# Mutating a nanobody against an Xcc1710-like domain-containing protein

The target is an Xcc1710-like domain-containing protein from a Pseudomonadota bacterium.

Target sequence: MKLHEHIQRHMNLVSRYGPAGIEVNGMNHARPLILAPGFIHADWIAGPEQLTPESLAPLWPLDPRVVLVGATGVAVAGLKSLRSFLATRQVALEVMDLGAACRTYNVLAQEERQVVALLFPS

Starting nanobody, numbered sequentially rather than by an antibody scheme: QVQLVESGGGLVQSGDSLRLSCTASGRLFSFSLFGWYRQAPGKRRELVADIWSVGRPKYADSVKGRFTISRDNTKDTVYLQMNSLKPEDTAVYYCNALFLSSIERYWGKGTQVTVSS

Computed backbone of the complex, before any changes:
């Protein structure tokens, strides 16, 4: 008997973004989101003011090489400190508006670049 | 306009070393990601190595331990040190740079590396 393995890779990609939130896997997300090709954490933090090194604990099993922060019209505090923290883990930080982050995430995820996006709707 | 200019290619013998460089001009911003790709005759272009602004380099398995990528952000220049060259390393080597905020990707014209046995 011959075992035949047929594995289809599922990849989380942003299909839509706008004032109402960010759509992934047919679900709209209006709250802060951790997004990676094989991981999504929709029940993460309440807002950008709660972004801390401790809140990044879910990232480490994902072994990221680059973290994107995407926000438009909201302040994300502590980015300089966060950049320094990520650098100690040899992880690059890139900060941009939400739309740019969604589009950039999709490109990097499809290129298998070990990207994680921290997305802040609205 | 952004231009990437590679240099350092050439004809060498198996076991030799070469250092490639690629300098970006025409933009004052640092690029997010630099990479070296190569394309041998009849083959698809493949990633050799890349490096983010901060962080660990990534290498193709075929070059690990022999090749080293580095960058000098003050000169907008990326380097590829190629040691212990083999005939299978023969290819055109292309520099690639990515500016993330607008997803702009730039390619150099390439530099030929030929390794004779």
């Amino acid at each position: 008997m011959k075992l035949h393995e047929h594995i289809q890779r599922h990849m989380n990609l942003v299909s839509r973004y706008g004032p109402a939130g960010i759509e992934v896997n047919g679900m709209n997300h209006a709250r802060p989101l951790i997004l990676a090709p094989g991981f999504i954490h929709a029940d993460w933090i309440a807002g950008p003011e709660q972004l801390t090194p401790e809140s990044l604990a879910p990232l480490w099993p994902l072994d990221p090489r680059v973290v994107l922060v995407g926000a438009t019209g909201v302040a994300v505090a502590g980015l300089k400190s966060l950049r320094s923290f990520l650098a100690t883990r040899q992880v690059a930080l890139e900060v941009m508006d939400l739309g740019a982050a969604c589009r950039t995430y999709n490109v990097l995820a499809q290129e298998e670049r070990q990207v994680v996006a921290l997305l802040f709707p609205s | 306009q952004v231009q990437l200019v590679e240099s350092g290619g050439g004809l060498v013998q198996s076991g030799d070393s070469l250092r490639l460089s690629c300098t970006a001009s025409g933009r004052l911003f640092s690029f997010s990601l630099f990479g070296w790709y190569r394309q041998a005759p009849g083959k698809r272009r493949e990633l050799v190595a890349d490096i983010w602004s901060v962080g660990r380099p990534k290498y193709a398995d075929s070059v690990k331990g022999r090749f080293t990528i580095s960058r000098d952000n003050t000169k907008d220049t990326v380097y590829l040190q190629m040691n212990s060259l083999k005939p299978e390393d023969t290819a055109v080597y292309y520099c690639n740079a990515l500016f993330l905020s607008s997803i702009e990707r730039y390619w150099g014209k390439g530099t030929q590396v030929t390794v004779s046995s």

All structures and binding effects here are computed predictions, and experiments might show something different.

## Round 1: Gly55Arg

What happens when Gly55, in the binder's CDR2 loop, becomes arginine? Predicted affinity is far lower. Gly55 only grazes the target's Gln90, and the mutant cannot be placed reliably on the target. The loop may need glycine's small size or backbone freedom. The starting design remains the parent sequence, on which the next mutations are made.

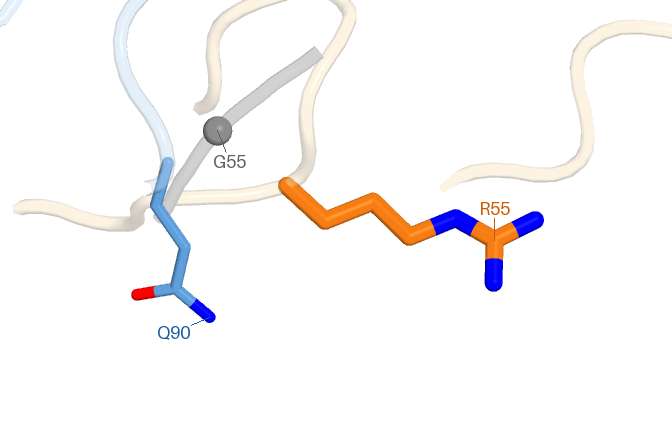
Gly55Arg beside target Gln90, with the old side chain in gray, the new one in orange and the target in blue. Only one of the repeated predictions is pictured each time, with dashes for its possible hydrogen bonds; a bond that most other predictions lack is treated as absent in the text.

## Round 2: Phe34Leu/Pro57Thr/Ile103Val

How does the binder fare with Phe34Leu/Pro57Thr/Ile103Val, one mutation in each CDR? It is predicted to bind worse, and the set is dropped. Ile103 rests against the target's helical Arg103, Thr104 and Val107, whereas the shorter valine misses Arg103. Position 34 stays off the target, and position 57 only brushes its Arg65. Binder Arg56 also loses its backbone hydrogen bond to target Arg65, and binder Leu100 leaves target Met96. No single mutation can be blamed.

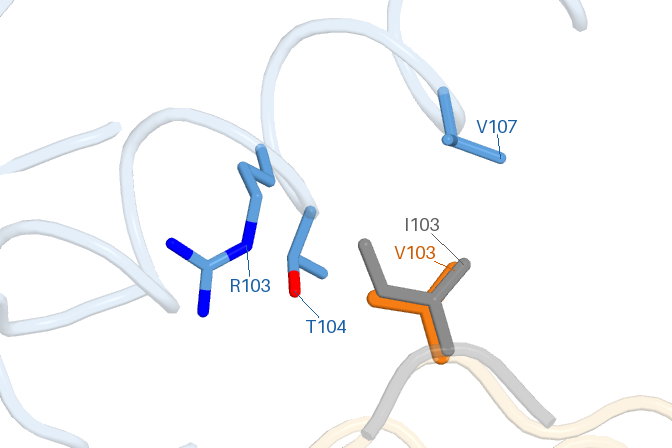
Ile103Val with target Arg103, Thr104 and Val107.

## Round 3: Trp52Phe/Lys58Arg/Leu98Arg

What do Trp52Phe/Lys58Arg in CDR2 and Leu98Arg in CDR3 do together? Predicted affinity is higher, and this becomes the parent sequence. Binder Leu98 hardly reaches target Leu108, but Arg98 forms a salt bridge with target Glu111. Binder residue 58 trades packing on target Arg65 for a hydrogen bond to the Glu111 backbone. The smaller ring at 52 keeps the target's Val66 and Ala92, exchanging Arg65 and Leu108 for Arg113.

Engaging Glu111 may outweigh bringing both arginines near the positive Arg113 and losing contacts from binder Leu33, Tyr37 and Asp50, though the mutations' effects are not separated.

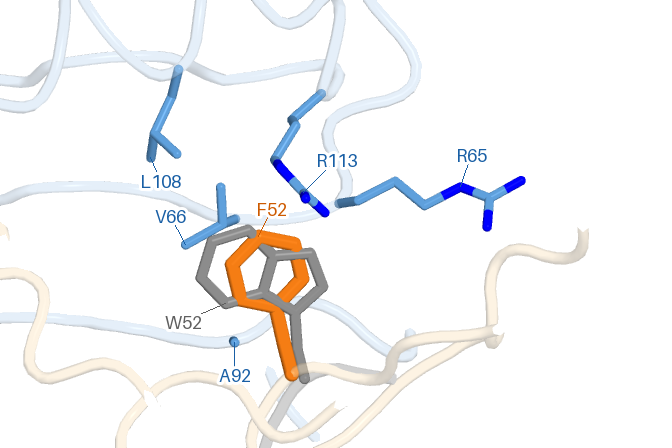
Trp52Phe among target Arg65, Val66, Ala92, Leu108 and Arg113.

## Round 4: Gly55Arg/Arg56Lys/Arg98Asn

Where does Gly55Arg/Arg56Lys/Arg98Asn take the new parent sequence? The variant is predicted to bind far worse and is discarded. It has no dependable modelled pose. In the parent, binder Arg56 and Arg98 pair with target Asp63 and Glu111 respectively, and neutral asparagine cannot form a salt bridge. However, Gly55Arg is damaging alone and might account for the result.

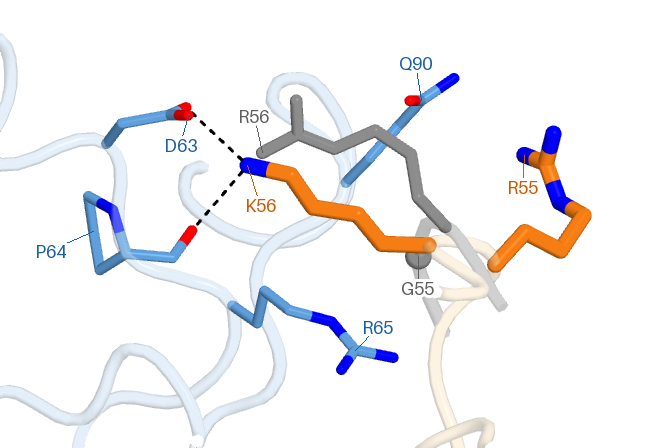
Arg56Lys and Gly55Arg near target Asp63, Pro64, Arg65 and Gln90.

## Round 5: Leu100Asn

What is the effect of Leu100Asn in CDR3? Predicted affinity is much lower, so leucine stays. Leu100 lies against the target's Glu94, Thr104 and Leu108, with a backbone hydrogen bond to Thr104, while the mutant finds no convincing placement. Asparagine is similar in size but polar, and probably pays to shed water at this partly hydrophobic site.

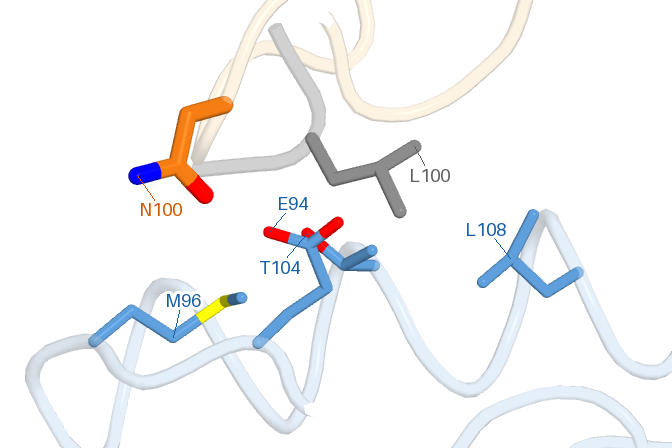
Leu100Asn with target Glu94, Met96, Thr104 and Leu108.

## Round 6: Leu100Ile

And what of Leu100Ile at the same position? It too is predicted to bind far worse and is not kept. Isoleucine retains leucine's packing partners and hydrogen bond. Elsewhere, binder Ile103 loses target Arg103, and binder Arg58 gains packing on target Arg113. These shifts hardly explain so large a loss, though branching next to the backbone may strain the loop.

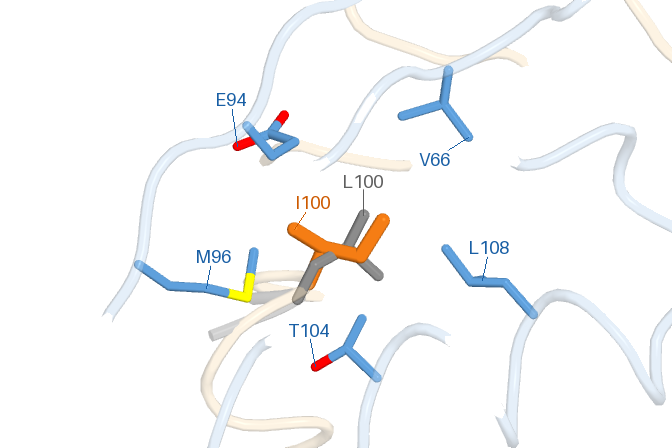
Leu100Ile with target Val66, Glu94, Met96, Thr104 and Leu108.

## Round 7: Pro57Ser

How does CDR2 respond to Pro57Ser? Predicted affinity is far lower, and proline stays. The backbone of Pro57 hydrogen-bonds to target Arg65, which serine merely skims. New contacts, including a salt bridge from binder Asp50 to Arg65, do not compensate. Proline's rigid ring plausibly holds the backbone in a useful shape, which would also fit the decline seen with the set containing Pro57Thr.

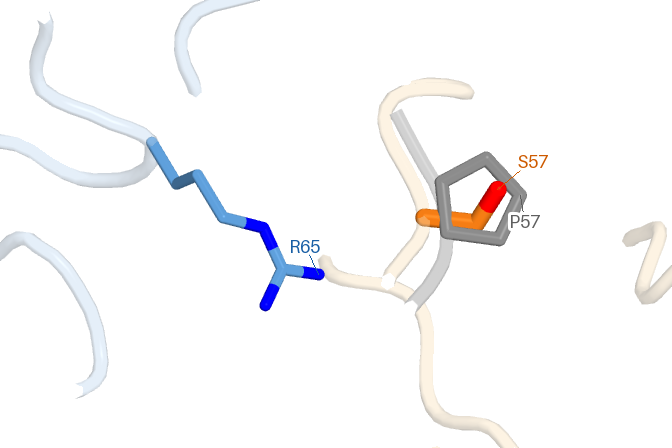
Pro57Ser beside target Arg65.

## Round 8: Ser32Leu/Leu33Ile/Ser101Asn

What comes of Ser32Leu/Leu33Ile in CDR1 with Ser101Asn in CDR3? The design is predicted to bind much worse, leaving the parent sequence in place. Binder Ser32 hydrogen-bonds to target Glu94, whereas leucine can only pack there and against target Leu108. Binder Ile33 gains firmer contact with target Arg113, while residue 101 loses its faint touch on target Met96 and Ala100. Despite new polar contacts elsewhere, depriving Glu94 of a hydroxyl partner may be costly.

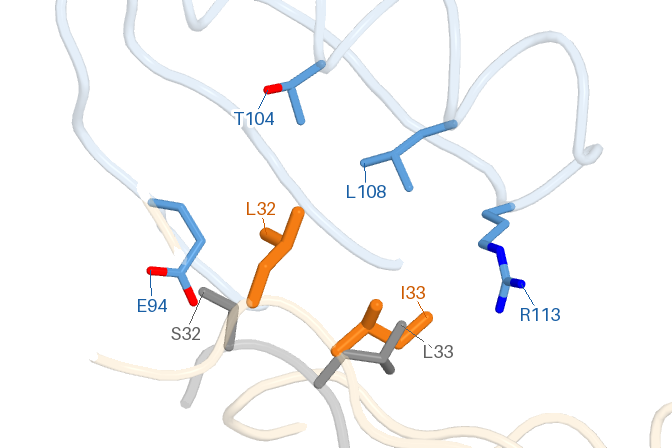
Ser32Leu and Leu33Ile with target Glu94, Thr104, Leu108 and Arg113.

## Round 9: Ser32Thr/Phe52Ile/Arg56Asp

How does Ser32Thr/Phe52Ile/Arg56Asp compare with the parent sequence? Its predicted affinity is far lower, and it is set aside. With no trustworthy pose, only the old contacts offer clues. Aspartate at 56 would put a negative charge near target Asp63, formerly a salt-bridge partner. Isoleucine removes the ring lying on target Val66, Ala92 and Arg113, and threonine adds bulk beside target Glu94. Any of these could contribute.

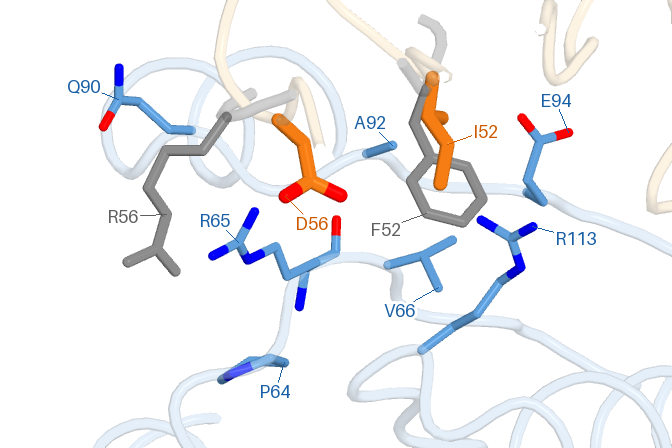
Arg56Asp and Phe52Ile, laid onto the earlier design's pose, with target residues including Arg65, Val66, Ala92 and Arg113.

## Round 10: Arg58Lys

What if Arg58Lys restores the starting residue in CDR2? Predicted affinity is about the same, and the parent sequence keeps arginine. Lysine gives up the hydrogen bond to the target's Glu111 backbone but avoids the like charge of its Arg113, while binder Asp50 regains a salt bridge with target Arg65. These changes may cancel, and that hydrogen bond appears dispensable.

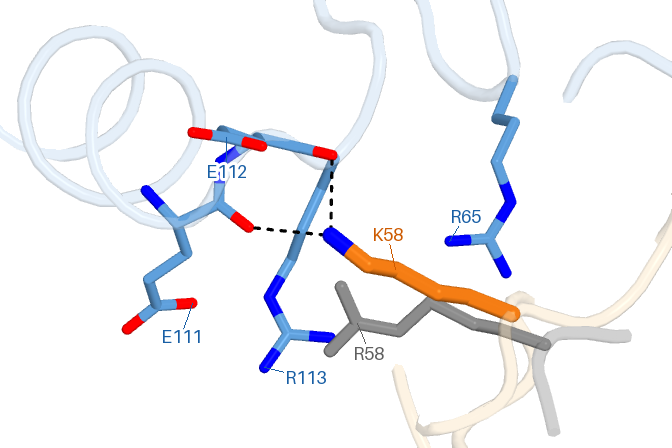
Arg58Lys with target Arg65, Glu111, Glu112 and Arg113.

## Round 11: Phe52Trp/Ile103Asp

What follows from Phe52Trp in CDR2 paired with Ile103Asp in CDR3? The variant is predicted to bind about equally well and is not adopted. Tryptophan keeps phenylalanine's partners and adds target Leu108. Aspartate loses isoleucine's packing on target Arg103 and Val107, and binder Leu100 loses Leu108 and its hydrogen bond to target Thr104. Either the larger ring offsets these losses, or they matter little.

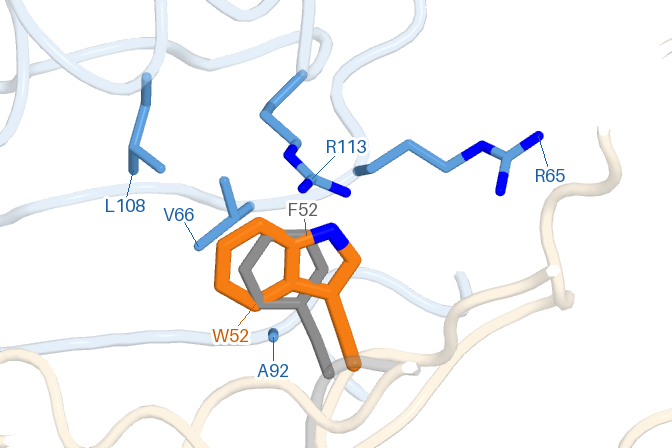
Phe52Trp among target Arg65, Val66, Ala92, Leu108 and Arg113.

## Round 12: Leu100Gly/Ser101Tyr/Arg105Asn

How does CDR3 take Leu100Gly/Ser101Tyr/Arg105Asn? Predicted affinity is much lower, and nothing is carried forward. No reliable complex emerges. Glycine removes the side chain that sits on target Thr104 and Leu108, asparagine removes a charge paired with target Glu111, and tyrosine adds bulk near target Met96. The earlier single mutations make the loss of binder Leu100 a likely contributor.

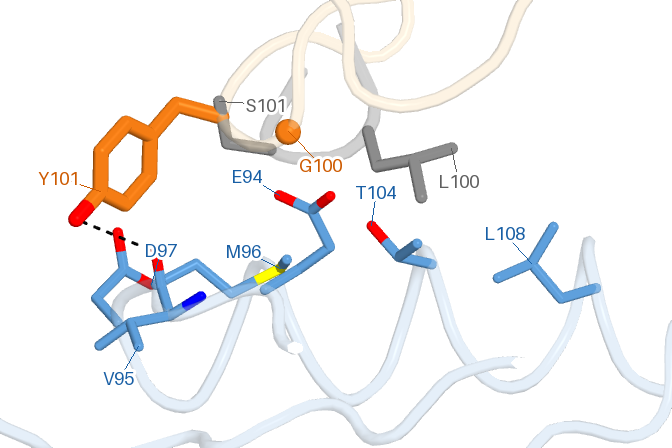
Ser101Tyr and Leu100Gly with target residues including Glu94, Met96, Thr104 and Leu108.

## Round 13: Ser32Arg/Leu100Ile

What happens when Ser32Arg accompanies Leu100Ile? The pair is predicted to bind far worse and is dropped. Binder Arg32 turns serine's hydrogen bond with target Glu94 into a salt bridge. Ile100 again keeps leucine's contacts while binder Ile103 loses target Arg103. Since Leu100Ile alone does similar harm, the salt bridge evidently fails to rescue it, and the effect of Arg32 itself is unknown.

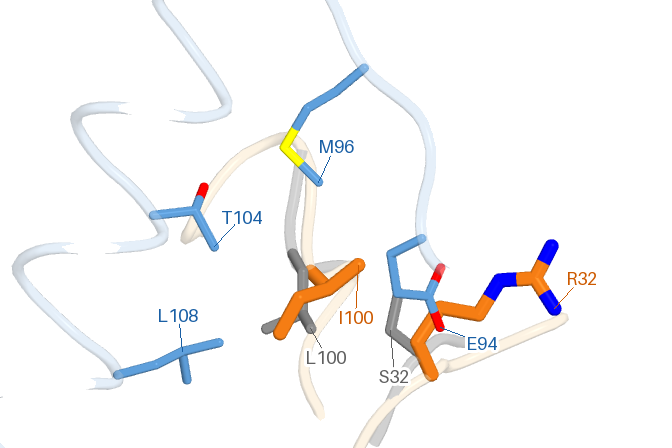
Leu100Ile and Ser32Arg with target Glu94, Met96, Thr104 and Leu108.

## Round 14: Ser53Arg/Ser102Arg

What comes of Ser53Arg in CDR2 with Ser102Arg in CDR3? The design is predicted to bind better and becomes the parent sequence. Ser53 scarcely meets target Ala92 and Glu94, whereas arginine packs against Glu94 and forms a salt bridge with it, despite approaching target Arg83. Binder Arg58 also gains packing on target Arg113. Position 102 has no lasting contact before or after, so the salt bridge is a plausible explanation, but neither mutation is tested alone.

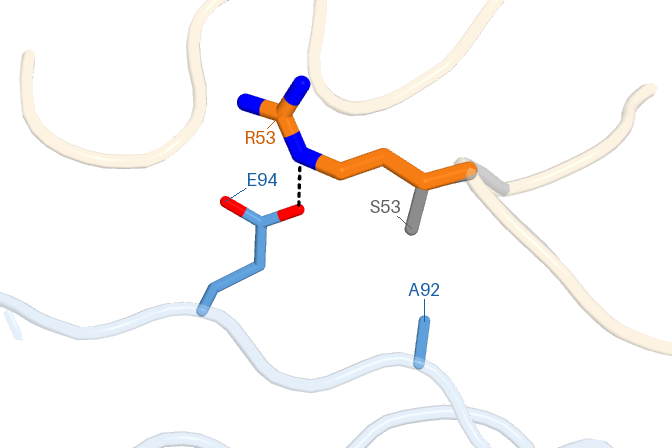
Ser53Arg beside target Ala92 and Glu94.

## Round 15: Phe52Trp/Arg53Asn/Arg58Lys

How does Phe52Trp/Arg53Asn/Arg58Lys, all within CDR2, fare? Predicted affinity is far lower, so the parent sequence stands. Binder Asn53 loses the salt bridge to target Glu94, Lys58 loses the hydrogen bond to target Glu111, and Trp52 exchanges target Arg65 and Arg113 for Leu108. The tryptophan and lysine each appear in earlier neutral rounds, which casts suspicion on position 53, although the combination could be responsible.

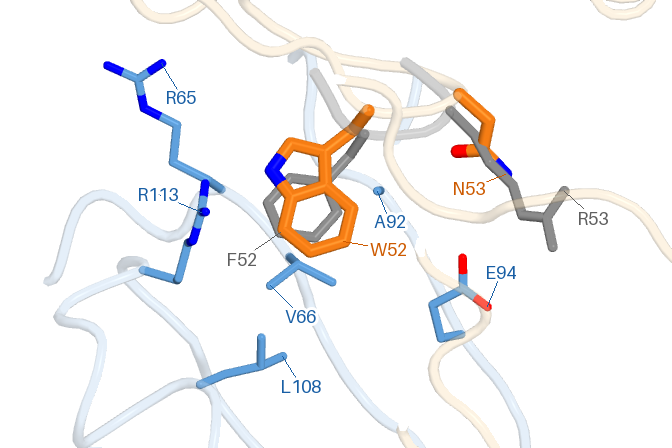
Phe52Trp and Arg53Asn with target Arg65, Val66, Ala92, Glu94, Leu108 and Arg113.

## Round 16: Phe31Ile

What does Phe31Ile do in CDR1? Predicted affinity is higher, and the mutation joins the parent sequence. Neither side chain touches the target consistently, and binder Arg53 and Arg58 lose packing on target Glu94 and Arg113 respectively. The contacts do not explain the gain, though an indirect effect on loop shape is possible.

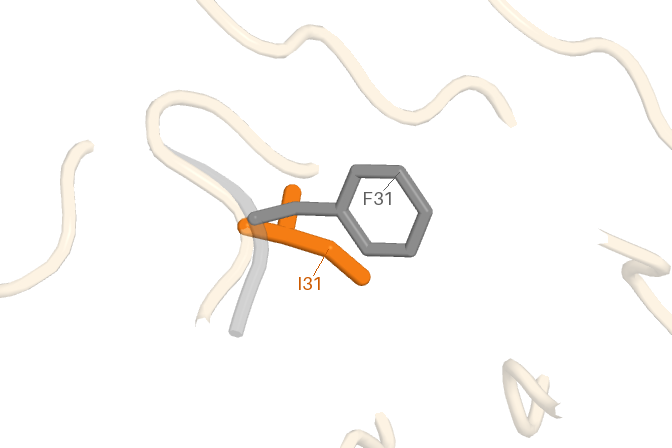
Phe31Ile, with no target residue close enough to be drawn.

## Round 17: Leu33Gly/Arg56Lys

What results from Leu33Gly in CDR1 with Arg56Lys in CDR2? The variant is predicted to bind much worse and is discarded. Glycine loses leucine's packing on target Arg113. Lysine stays near the positive target Arg65, but without the backbone hydrogen bond to it or the salt bridge to target Asp63. Arginine's reach may matter beyond its charge, though glycine could also loosen CDR1.

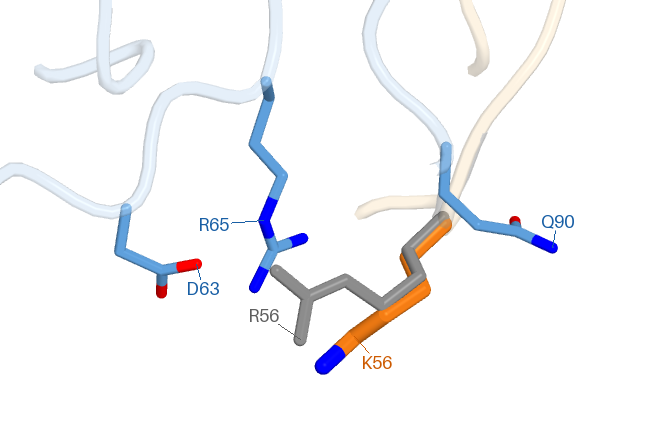
Arg56Lys with target Asp63, Arg65 and Gln90.

## Phe31Ile/Trp52Phe/Ser53Arg/Lys58Arg/Leu98Arg/Ser102Arg

The best design combines the mutations of rounds 3, 14 and 16. It is predicted to bind far better than the starting nanobody, with a confidently modelled interface.

Final sequence: QVQLVESGGGLVQSGDSLRLSCTASGRLFSISLFGWYRQAPGKRRELVADIFRVGRPRYADSVKGRFTISRDNTKDTVYLQMNSLKPEDTAVYYCNARFLSRIERYWGKGTQVTVSS

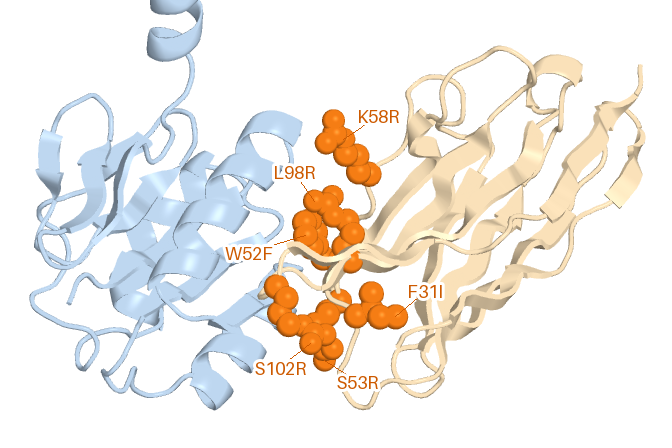
The whole final complex, with the target in pale blue, the binder in pale orange and side chains that differ from the start as orange spheres.

## What this target wants from a binder

The predictions favor hydrophobic packing flanked by charged contacts. The clearest preference is for leucine at binder position 100, against target Glu94, Thr104 and Leu108. Position 52 suits an aromatic ring over target Val66 and Ala92, with binder Val54 and Leu33 adding packing on target Ala87 and Arg113 respectively.

Near the target's acidic residues, the favored designs carry arginine: at 56 for Asp63, at 98 for Glu111 and at 53 near Glu94, although that last salt bridge is not evident in the final model. Binder Ser32 offers Glu94 a hydrogen bond. These preferences come from combined mutations and are less certain. Position 58 accepts arginine or lysine, and isoleucine is favored over phenylalanine at 31 without steady target contact.

The predictions argue against replacing binder Leu100, even with isoleucine, and against disturbing Gly55 or Pro57, which probably shape CDR2. They also disfavor every tested combination that removes the binder's Arg53, Arg56 or Arg98.